User: What surface does this nanobody cover on its target, a peptidylprolyl isomerase from Flavobacteriaceae?

Target: MKKLFTIIVLFIGVTTYSQDPLLQNSNAKVEMEAKELTNQYTAKLSLTGEQQLLFEQKVAEFLISRNKIEAKYSGKEKLNKLYKLQKEETAEMNDILTRPQLEVYKRVKLKFQPLDEVKTE

Starting nanobody: QVQLQESGGGLVQAGGSLRLSCAASGSIDRILFMGWYRQAPGKQRELVAAITGSGDTKYANSVKGRFTISRDNAANTVYLQMNSLKPEDTAVYYCNVLVLSPYHSRPDYWGQGTQVTVSS

In silico complex, binder last:
Amino acid sequence: MKKLFTIIVLFIGVTTYSQDPLLQNSNAKVEMEAKELTNQYTAKLSLTGEQQLLFEQKVAEFLISRNKIEAKYSGKEKLNKLYKLQKEETAEMNDILTRPQLEVYKRVKLKFQPLDEVKTE
Amino acid sequence: QVQLQESGGGLVQAGGSLRLSCAASGSIDRILFMGWYRQAPGKQRELVAAITGSGDTKYANSVKGRFTISRDNAANTVYLQMNSLKPEDTAVYYCNVLVLSPYHSRPDYWGQGTQVTVSS
């Protein structure tokens, strides 16, 4: 089986090159991912235009934080930190979503933003 | 496991056109985005174009107006139409797909790469 992680190995080997292209491209990926997640949530939560803007910004913030955790930690420690981050994101959505929207958000969140083996609250 | 099949690369004269394609298959729950990155000799990999599951697009400034990304929703296939090619577009082009999967939070898959060479 061909290893799909060839690109990851290359990045380890070129960290001293000129610039880190993953860092430069990470913002573009985060923007696209946040936009797509917000589109999916909009359909389930019936988000208004203002809610969509705030929601997308919040998702982008938490995706950046997730990327930092994934870059720095591994194994159980990574999973525990990601689980804590997910709870924090849910709590902060209270400032953007109505109570009925928040209840739907909590229900569908694991489908749209899953974590491996993390137990849900 | 998701598999990516890339095609469409090759040698072309400056001003010419190529069309890259990348088909995703396997256990795909939902595609968050599909896109193309490139890496020229001695340079770092950079985003060329991406399209979300909902159809929103993003392009590198260096290719706007010349490259068009599109997709076939039924086939989970993304296309990159590259027009008005320049020697500086010479690179290995990699398909990139971000999906939701029941086994991973947000797996990020890369193709093996296809060479595009633009001669003067």

Expert: It mainly covers a helical face running from target P21 to Q40, where charged and polar side chains surround M32. Its CDR3 loop also reaches target P114 and D116. Numbering is sequential along each chain, with no antibody scheme. All structures and binding outcomes here are computed, and however plausible they seem, none is measured.

User: The first round mutates the starting nanobody, our baseline. Would R30H make the binder better?

Expert: R30, in CDR1, rests against target Q40 and hydrogen-bonds to it, but lies near the positive target K111. Probably, yes: predicted binding improves, and R30H enters the baseline. H30 hydrogen-bonds to target E36 and Q40. The pose shifts, bringing binder H104 onto target D116 and binder L100 off target P114. The added bond and reduced charge repulsion may both help.

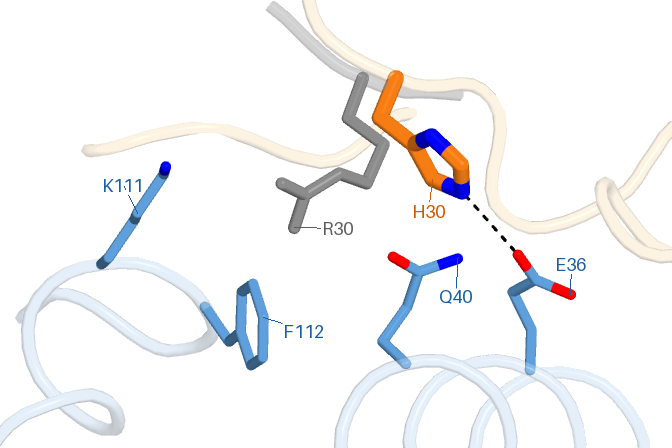
R30H is shown with the old side chain gray, the new one orange, and target E36, Q40, K111 and F112 blue. Here and below, any dashes link polar atoms that lie close in one sampled model; the text counts only contacts that most of the models share.

User: Hypothetically, would F33N with H104K make binding worse or better?

Expert: F33 in CDR1 lies against target K29 and M32. H104 in CDR3 touches target L79 and D116, hydrogen-bonding to the latter's backbone. Far worse, by prediction, so the baseline stays. No reliable pose emerges. Lost ring packing could be responsible, but the mutations' effects cannot be separated.

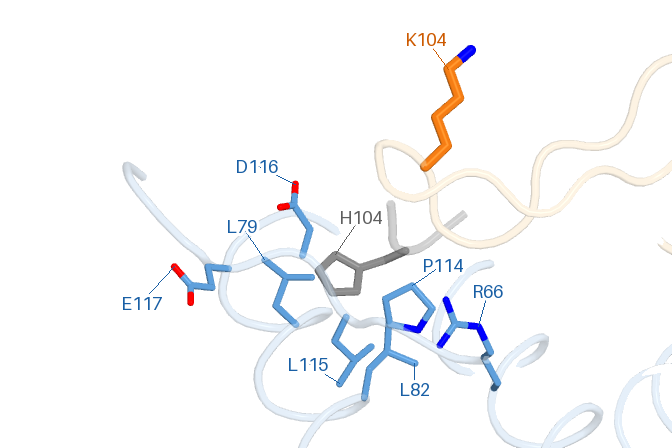
H104K is overlaid on the earlier pose, near target R66, L79 and D116.

User: Could S101A with S105R weaken the modelled interaction?

Expert: Both sit in CDR3, where S101 grazes target P114 and S105 grazes target E70. Yes, the pair is predicted to weaken it and is dropped. The binder's placement becomes uncertain, and such light original contacts do not explain why.

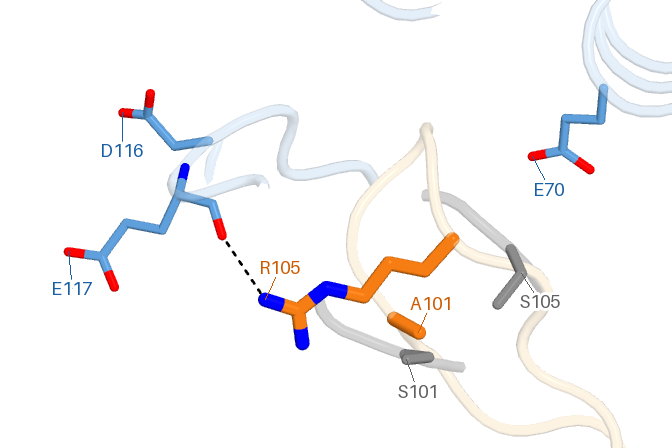
S101A and S105R appear with target E70, D116 and E117.

User: Would L100N count as affinity-maturing in the predictions?

Expert: L100 in CDR3 leans on target F112. No, predicted affinity stays about flat, and leucine remains. N100 hydrogen-bonds to the backbone of target F112, so a polar contact seems to replace a greasy one at little cost.

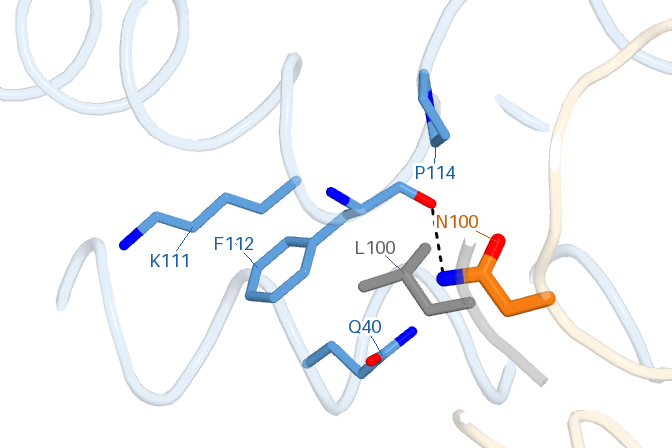
L100N is shown beside target K111, F112 and P114.

User: Would G53L with D108E make the binder better?

Expert: The backbone of G53 in CDR2 hydrogen-bonds to target E36, while D108 in CDR3 forms a salt bridge with target K29. Probably not; it looks far worse, and neither is kept. The variant has no dependable pose. Leucine may crowd the loop, or the longer glutamate may misplace its charge.

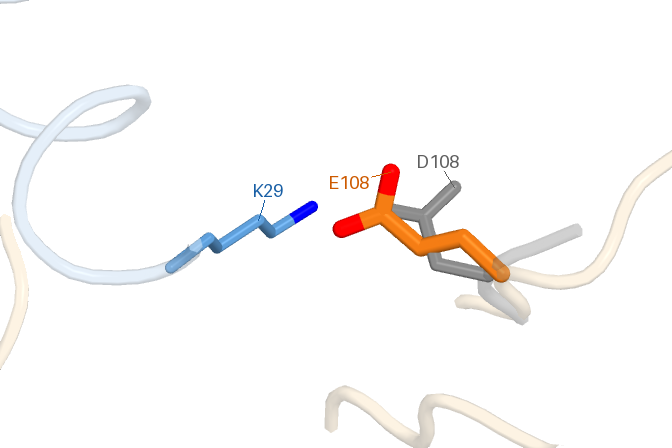
D108E is overlaid on the earlier pose beside target K29.

User: Would you expect L32F with F33P to make binding worse or better?

Expert: These CDR1 neighbors cover the helix, L32 touching target E33, E36 and L37, and F33 touching target K29 and M32. Much worse, as computed, leaving the baseline unchanged. New contacts cannot be trusted. Proline restricts the backbone and phenylalanine adds bulk, so either might distort the loop.

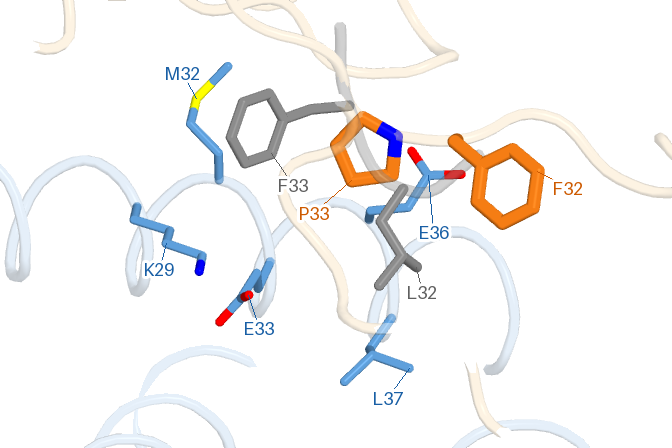
L32F and F33P appear with target K29, M32, E33, E36 and L37.

User: Could A50I weaken the predicted interaction?

Expert: A50 in CDR2 scarcely reaches target M32. Unlikely; it is expected to strengthen it greatly, and I50 joins the baseline. Isoleucine packs against that methionine, plausibly filling space that alanine leaves empty. Binder F33 also takes over from binder L32 in touching target E33, while binder Q44 leaves target P21.

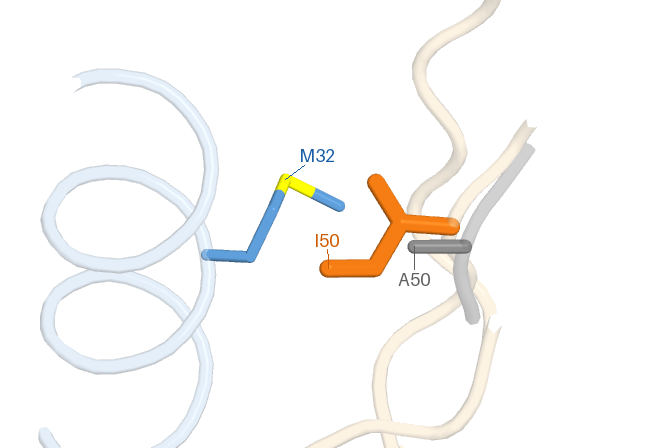
A50I is shown next to target M32.

User: Would D56Y be predicted to mature affinity?

Expert: D56 in CDR2 touches target K35 and hydrogen-bonds to target N39, close to the like-charged target E36. No, it erodes predicted affinity, so aspartate stays. Y56 still touches target K35 but loses the hydrogen bond, and binder S54 stops packing against target N39. The bulky ring may disturb the neighboring loop residues.

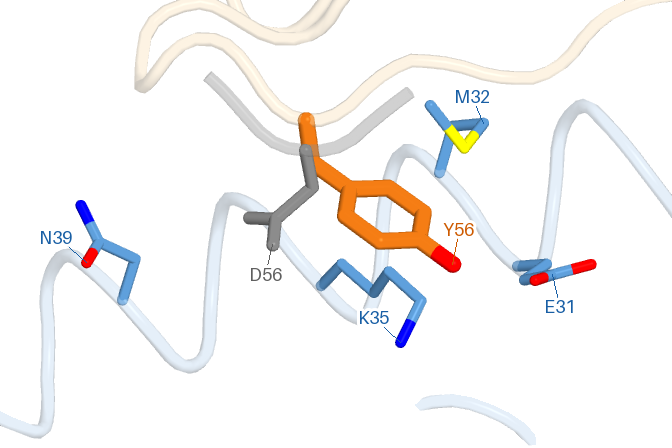
D56Y appears among target E31, M32, K35 and N39.

User: Would D29F with G53S improve the binder?

Expert: D29 in CDR1 makes a salt bridge with target K111, and G53 now only brushes target E36. Probably not; the pair looks far worse and is set aside. F29 and S53 merely graze those respective partners. Binder H30 loses its bond to target E36 and its packing against target Q40, and binder H104 leaves target L115. Either mutation might be unsettling the fit.

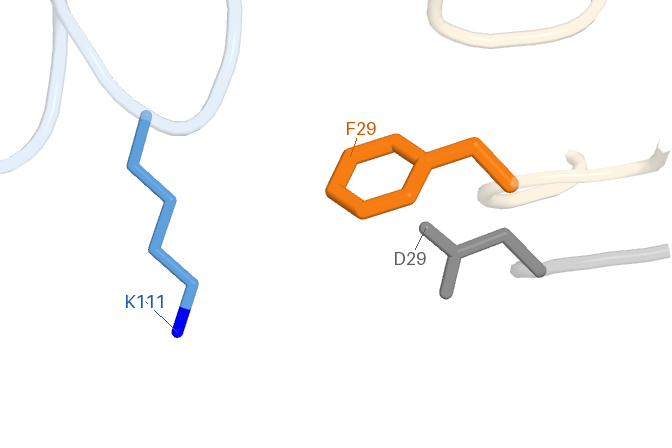
D29F is shown with target K111.

User: Hypothetically, is G53S alone worse or better for binding?

Expert: G53 starts with the same faint contact to target E36. Far worse in the prediction, with no credible pose, so glycine stays. Serine alone could thus account for the previous round. This position probably needs glycine's small size or unusual backbone angles.

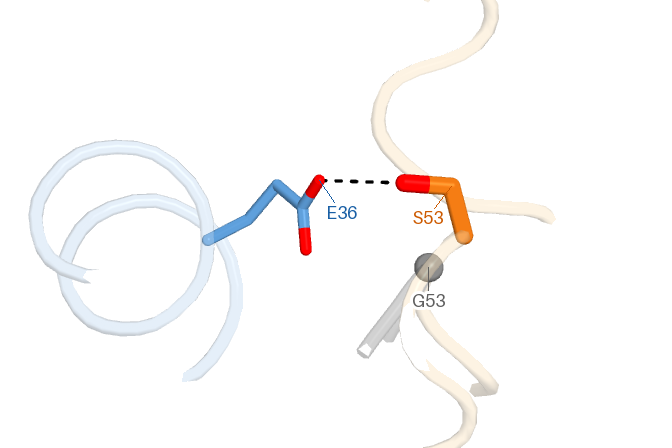
G53S is shown beside target E36.

User: Could D29F with P107G weaken the computed interaction?

Expert: D29 pairs with target K111, while P107 in CDR3 has no lasting target contact. Unlikely; the pair is predicted to strengthen it, and both enter the baseline. F29 packs against target K111 and F112, and G107 grazes target V118. Binder L32 and L100 regain target E33 and P114 respectively, and binder G53 recovers its bond to target E36, though binder H104 leaves target L115. Aromatic packing and a more flexible CDR3 may cooperate, but neither earns the credit alone.

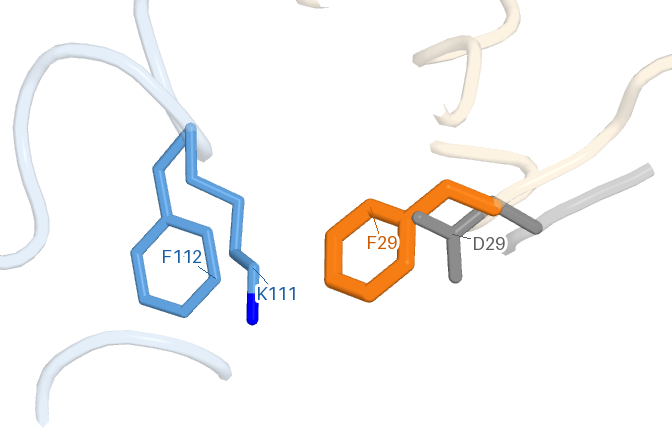
D29F appears with target K111 and F112.

User: On this baseline, would L100N be expected to mature affinity?

Expert: L100 now touches target F112 and P114. No, modelled affinity is again about level, and leucine stays. N100 bonds to the backbone of target F112 and still touches target P114. Binder D108 trades a backbone bond with target V118 for one with T120. Binder H30 loses its bond to target Q40, and binder L32 leaves target E33. Gains and losses apparently cancel.

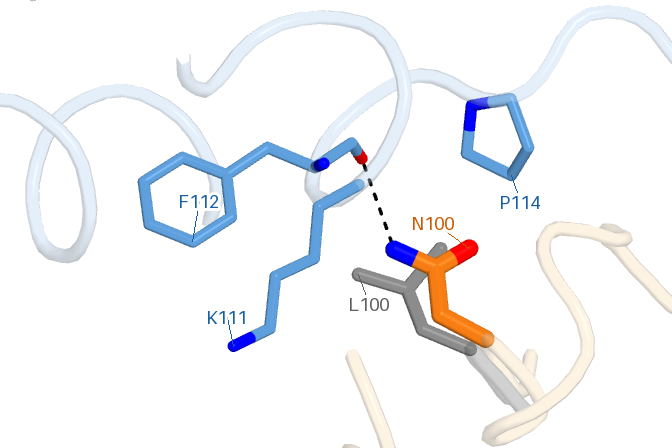
L100N is drawn with target K111, F112 and P114.

User: Would F29I with I50A make the binder better?

Expert: F29 rests on target K111 and F112, and I50 on target M32. Probably not; it looks much worse, and the baseline holds. I29 finds no stable contact, although A50 still touches target M32. Binder H30, L32 and S105 also lose contacts, while binder Q44 regains target P21. Shrinking both hydrophobic side chains probably loosens the fit.

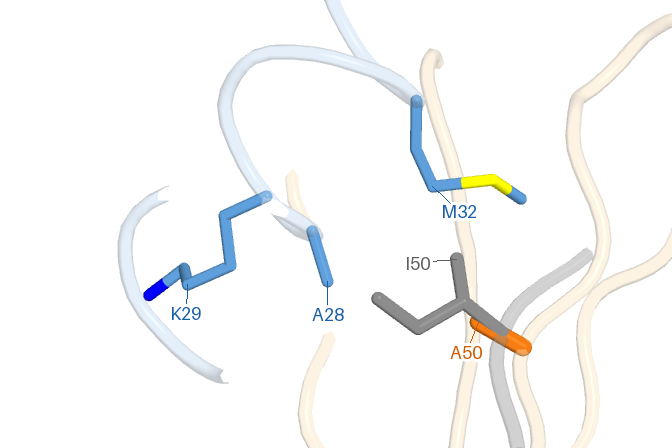
I50A is shown near target A28, K29 and M32.

User: In principle, would H104W make predicted binding worse or better?

Expert: H104 now lies against target K111. Neither, as far as the prediction shows, so histidine stays. W104 reaches target L110 as well as K111, suggesting that extra contact here brings little benefit.

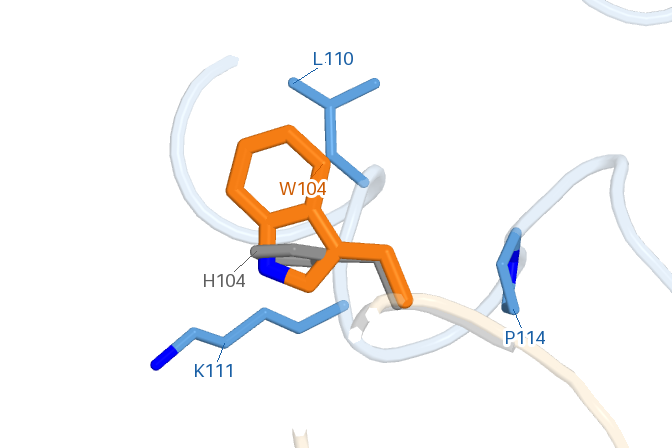
H104W appears with target L110, K111 and P114, with the old binder overlaid on the new pose.

User: Could F33Q with T57I weaken the modelled interaction?

Expert: F33 covers target K29, M32 and E33, while T57 in CDR2 skims target M32. Unlikely; it is expected to stay similar, and neither is adopted. Q33 touches target E33 and hydrogen-bonds to its backbone, while I57 remains peripheral. That bond may offset losses elsewhere, including the salt bridge from binder K58 to target E31. An aromatic ring at binder position 33 therefore seems dispensable here.

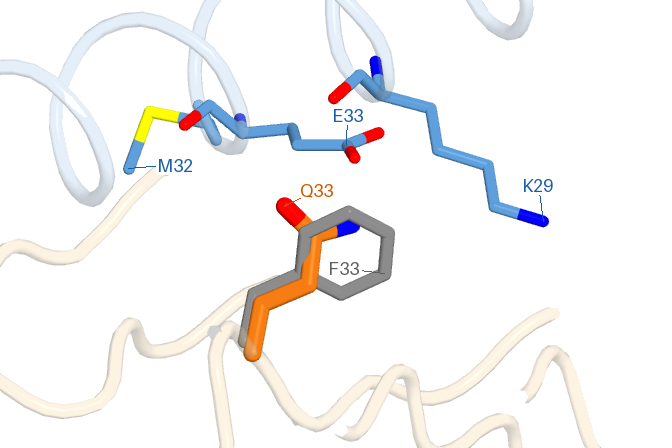
F33Q is shown with target K29, M32 and E33.

User: Would I50A alone be considered affinity-maturing, as computed?

Expert: I50 sits against target M32. No, it erodes predicted affinity, so isoleucine stays. A50 keeps that contact, presumably less snugly, and binder F33 leaves target E33. The decline is smaller than with F29I included, which suggests that F29 contributes too.

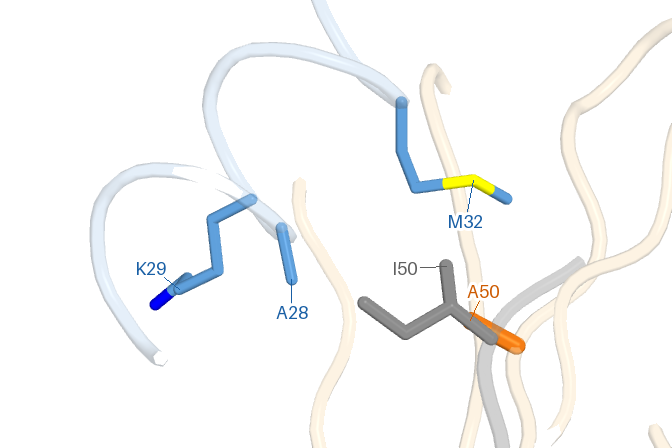
I50A appears beside target A28, K29 and M32.

User: Would N96E with R106V make a better binder?

Expert: Both are in CDR3. N96 hydrogen-bonds to target K29. R106, though near the positive target R66, forms salt bridges with target E33 and E117 and backbone bonds with target D116 and V118. Probably not; it looks far worse, and both are discarded. No convincing pose remains. Valine cannot form those bridges, a plausible cause, but N96E may share the blame.

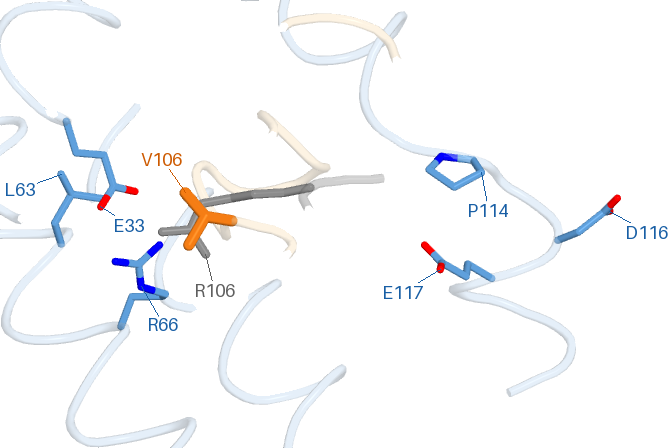
R106V is shown among target E33, R66, D116 and E117.

User: Hypothetically, would D56G leave binding worse or better?

Expert: D56 touches target K35 and hydrogen-bonds to target N39. Neither; predicted binding is about the same, and the baseline stands. G56 gives up both contacts and only grazes target M32. The earlier tyrosine penalty thus probably reflects bulk more than a missing hydrogen bond.

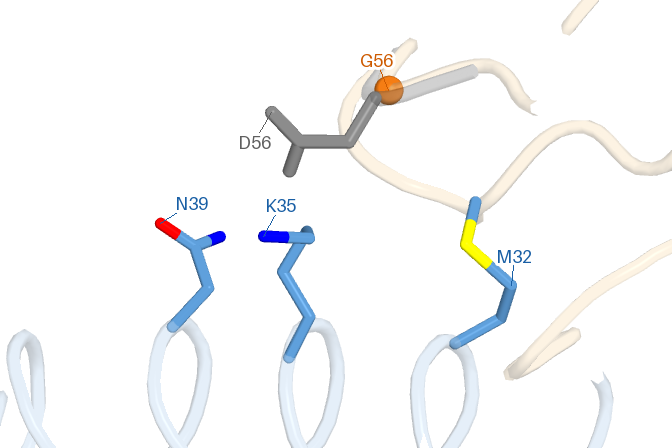
D56G appears with target M32, K35 and N39.

User: Which design comes out best overall?

Expert: The one carrying D29F, R30H, A50I and P107G. It is predicted to bind far better than the start, with a confidently modelled interface.

Final nanobody: QVQLQESGGGLVQAGGSLRLSCAASGSIFHILFMGWYRQAPGKQRELVAIITGSGDTKYANSVKGRFTISRDNAANTVYLQMNSLKPEDTAVYYCNVLVLSPYHSRGDYWGQGTQVTVSS

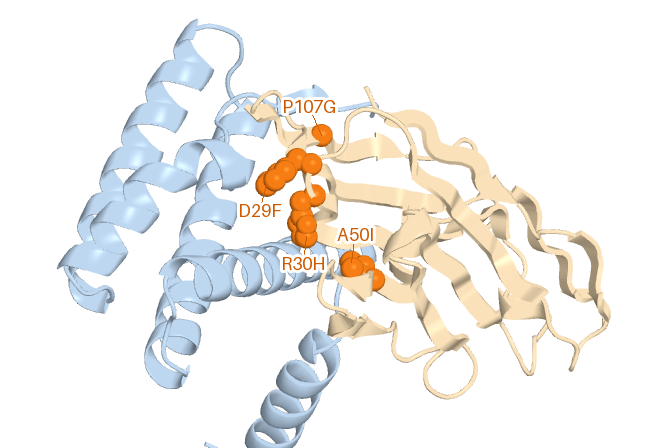
The whole final complex shows the target in pale blue and the binder in pale orange, with the mutated side chains as orange spheres.

User: What does this target want from a binder?

Expert: The predictions favor hydrophobic cover for target M32, with isoleucine preferred over alanine at binder position 50. Further along the helix, they favor histidine over arginine at binder position 30, bonding to target E36 and Q40. Glycine belongs at binder position 53, next to S54, which bonds to target E36 and N39.

Toward the target's C-terminus, they favor binder F29 against target K111 and F112, a gain seen together with binder G107. Binder R106 and D108 link both regions, forming salt bridges to target E33 and K29 respectively, while their backbones pair with the target's D116 to T120 stretch. Keeping them looks prudent, although neither is mutated alone.

Binder N100, W104, G56 and the Q33 and I57 pair appear tolerated without benefit. The predictions argue against a side chain at binder position 53, a bulky ring at 56, or trimming the hydrophobic residues at 29 and 50. They also disfavor F33N with H104K, L32F with F33P, and S101A with S105R, without showing which member of each pair is responsible.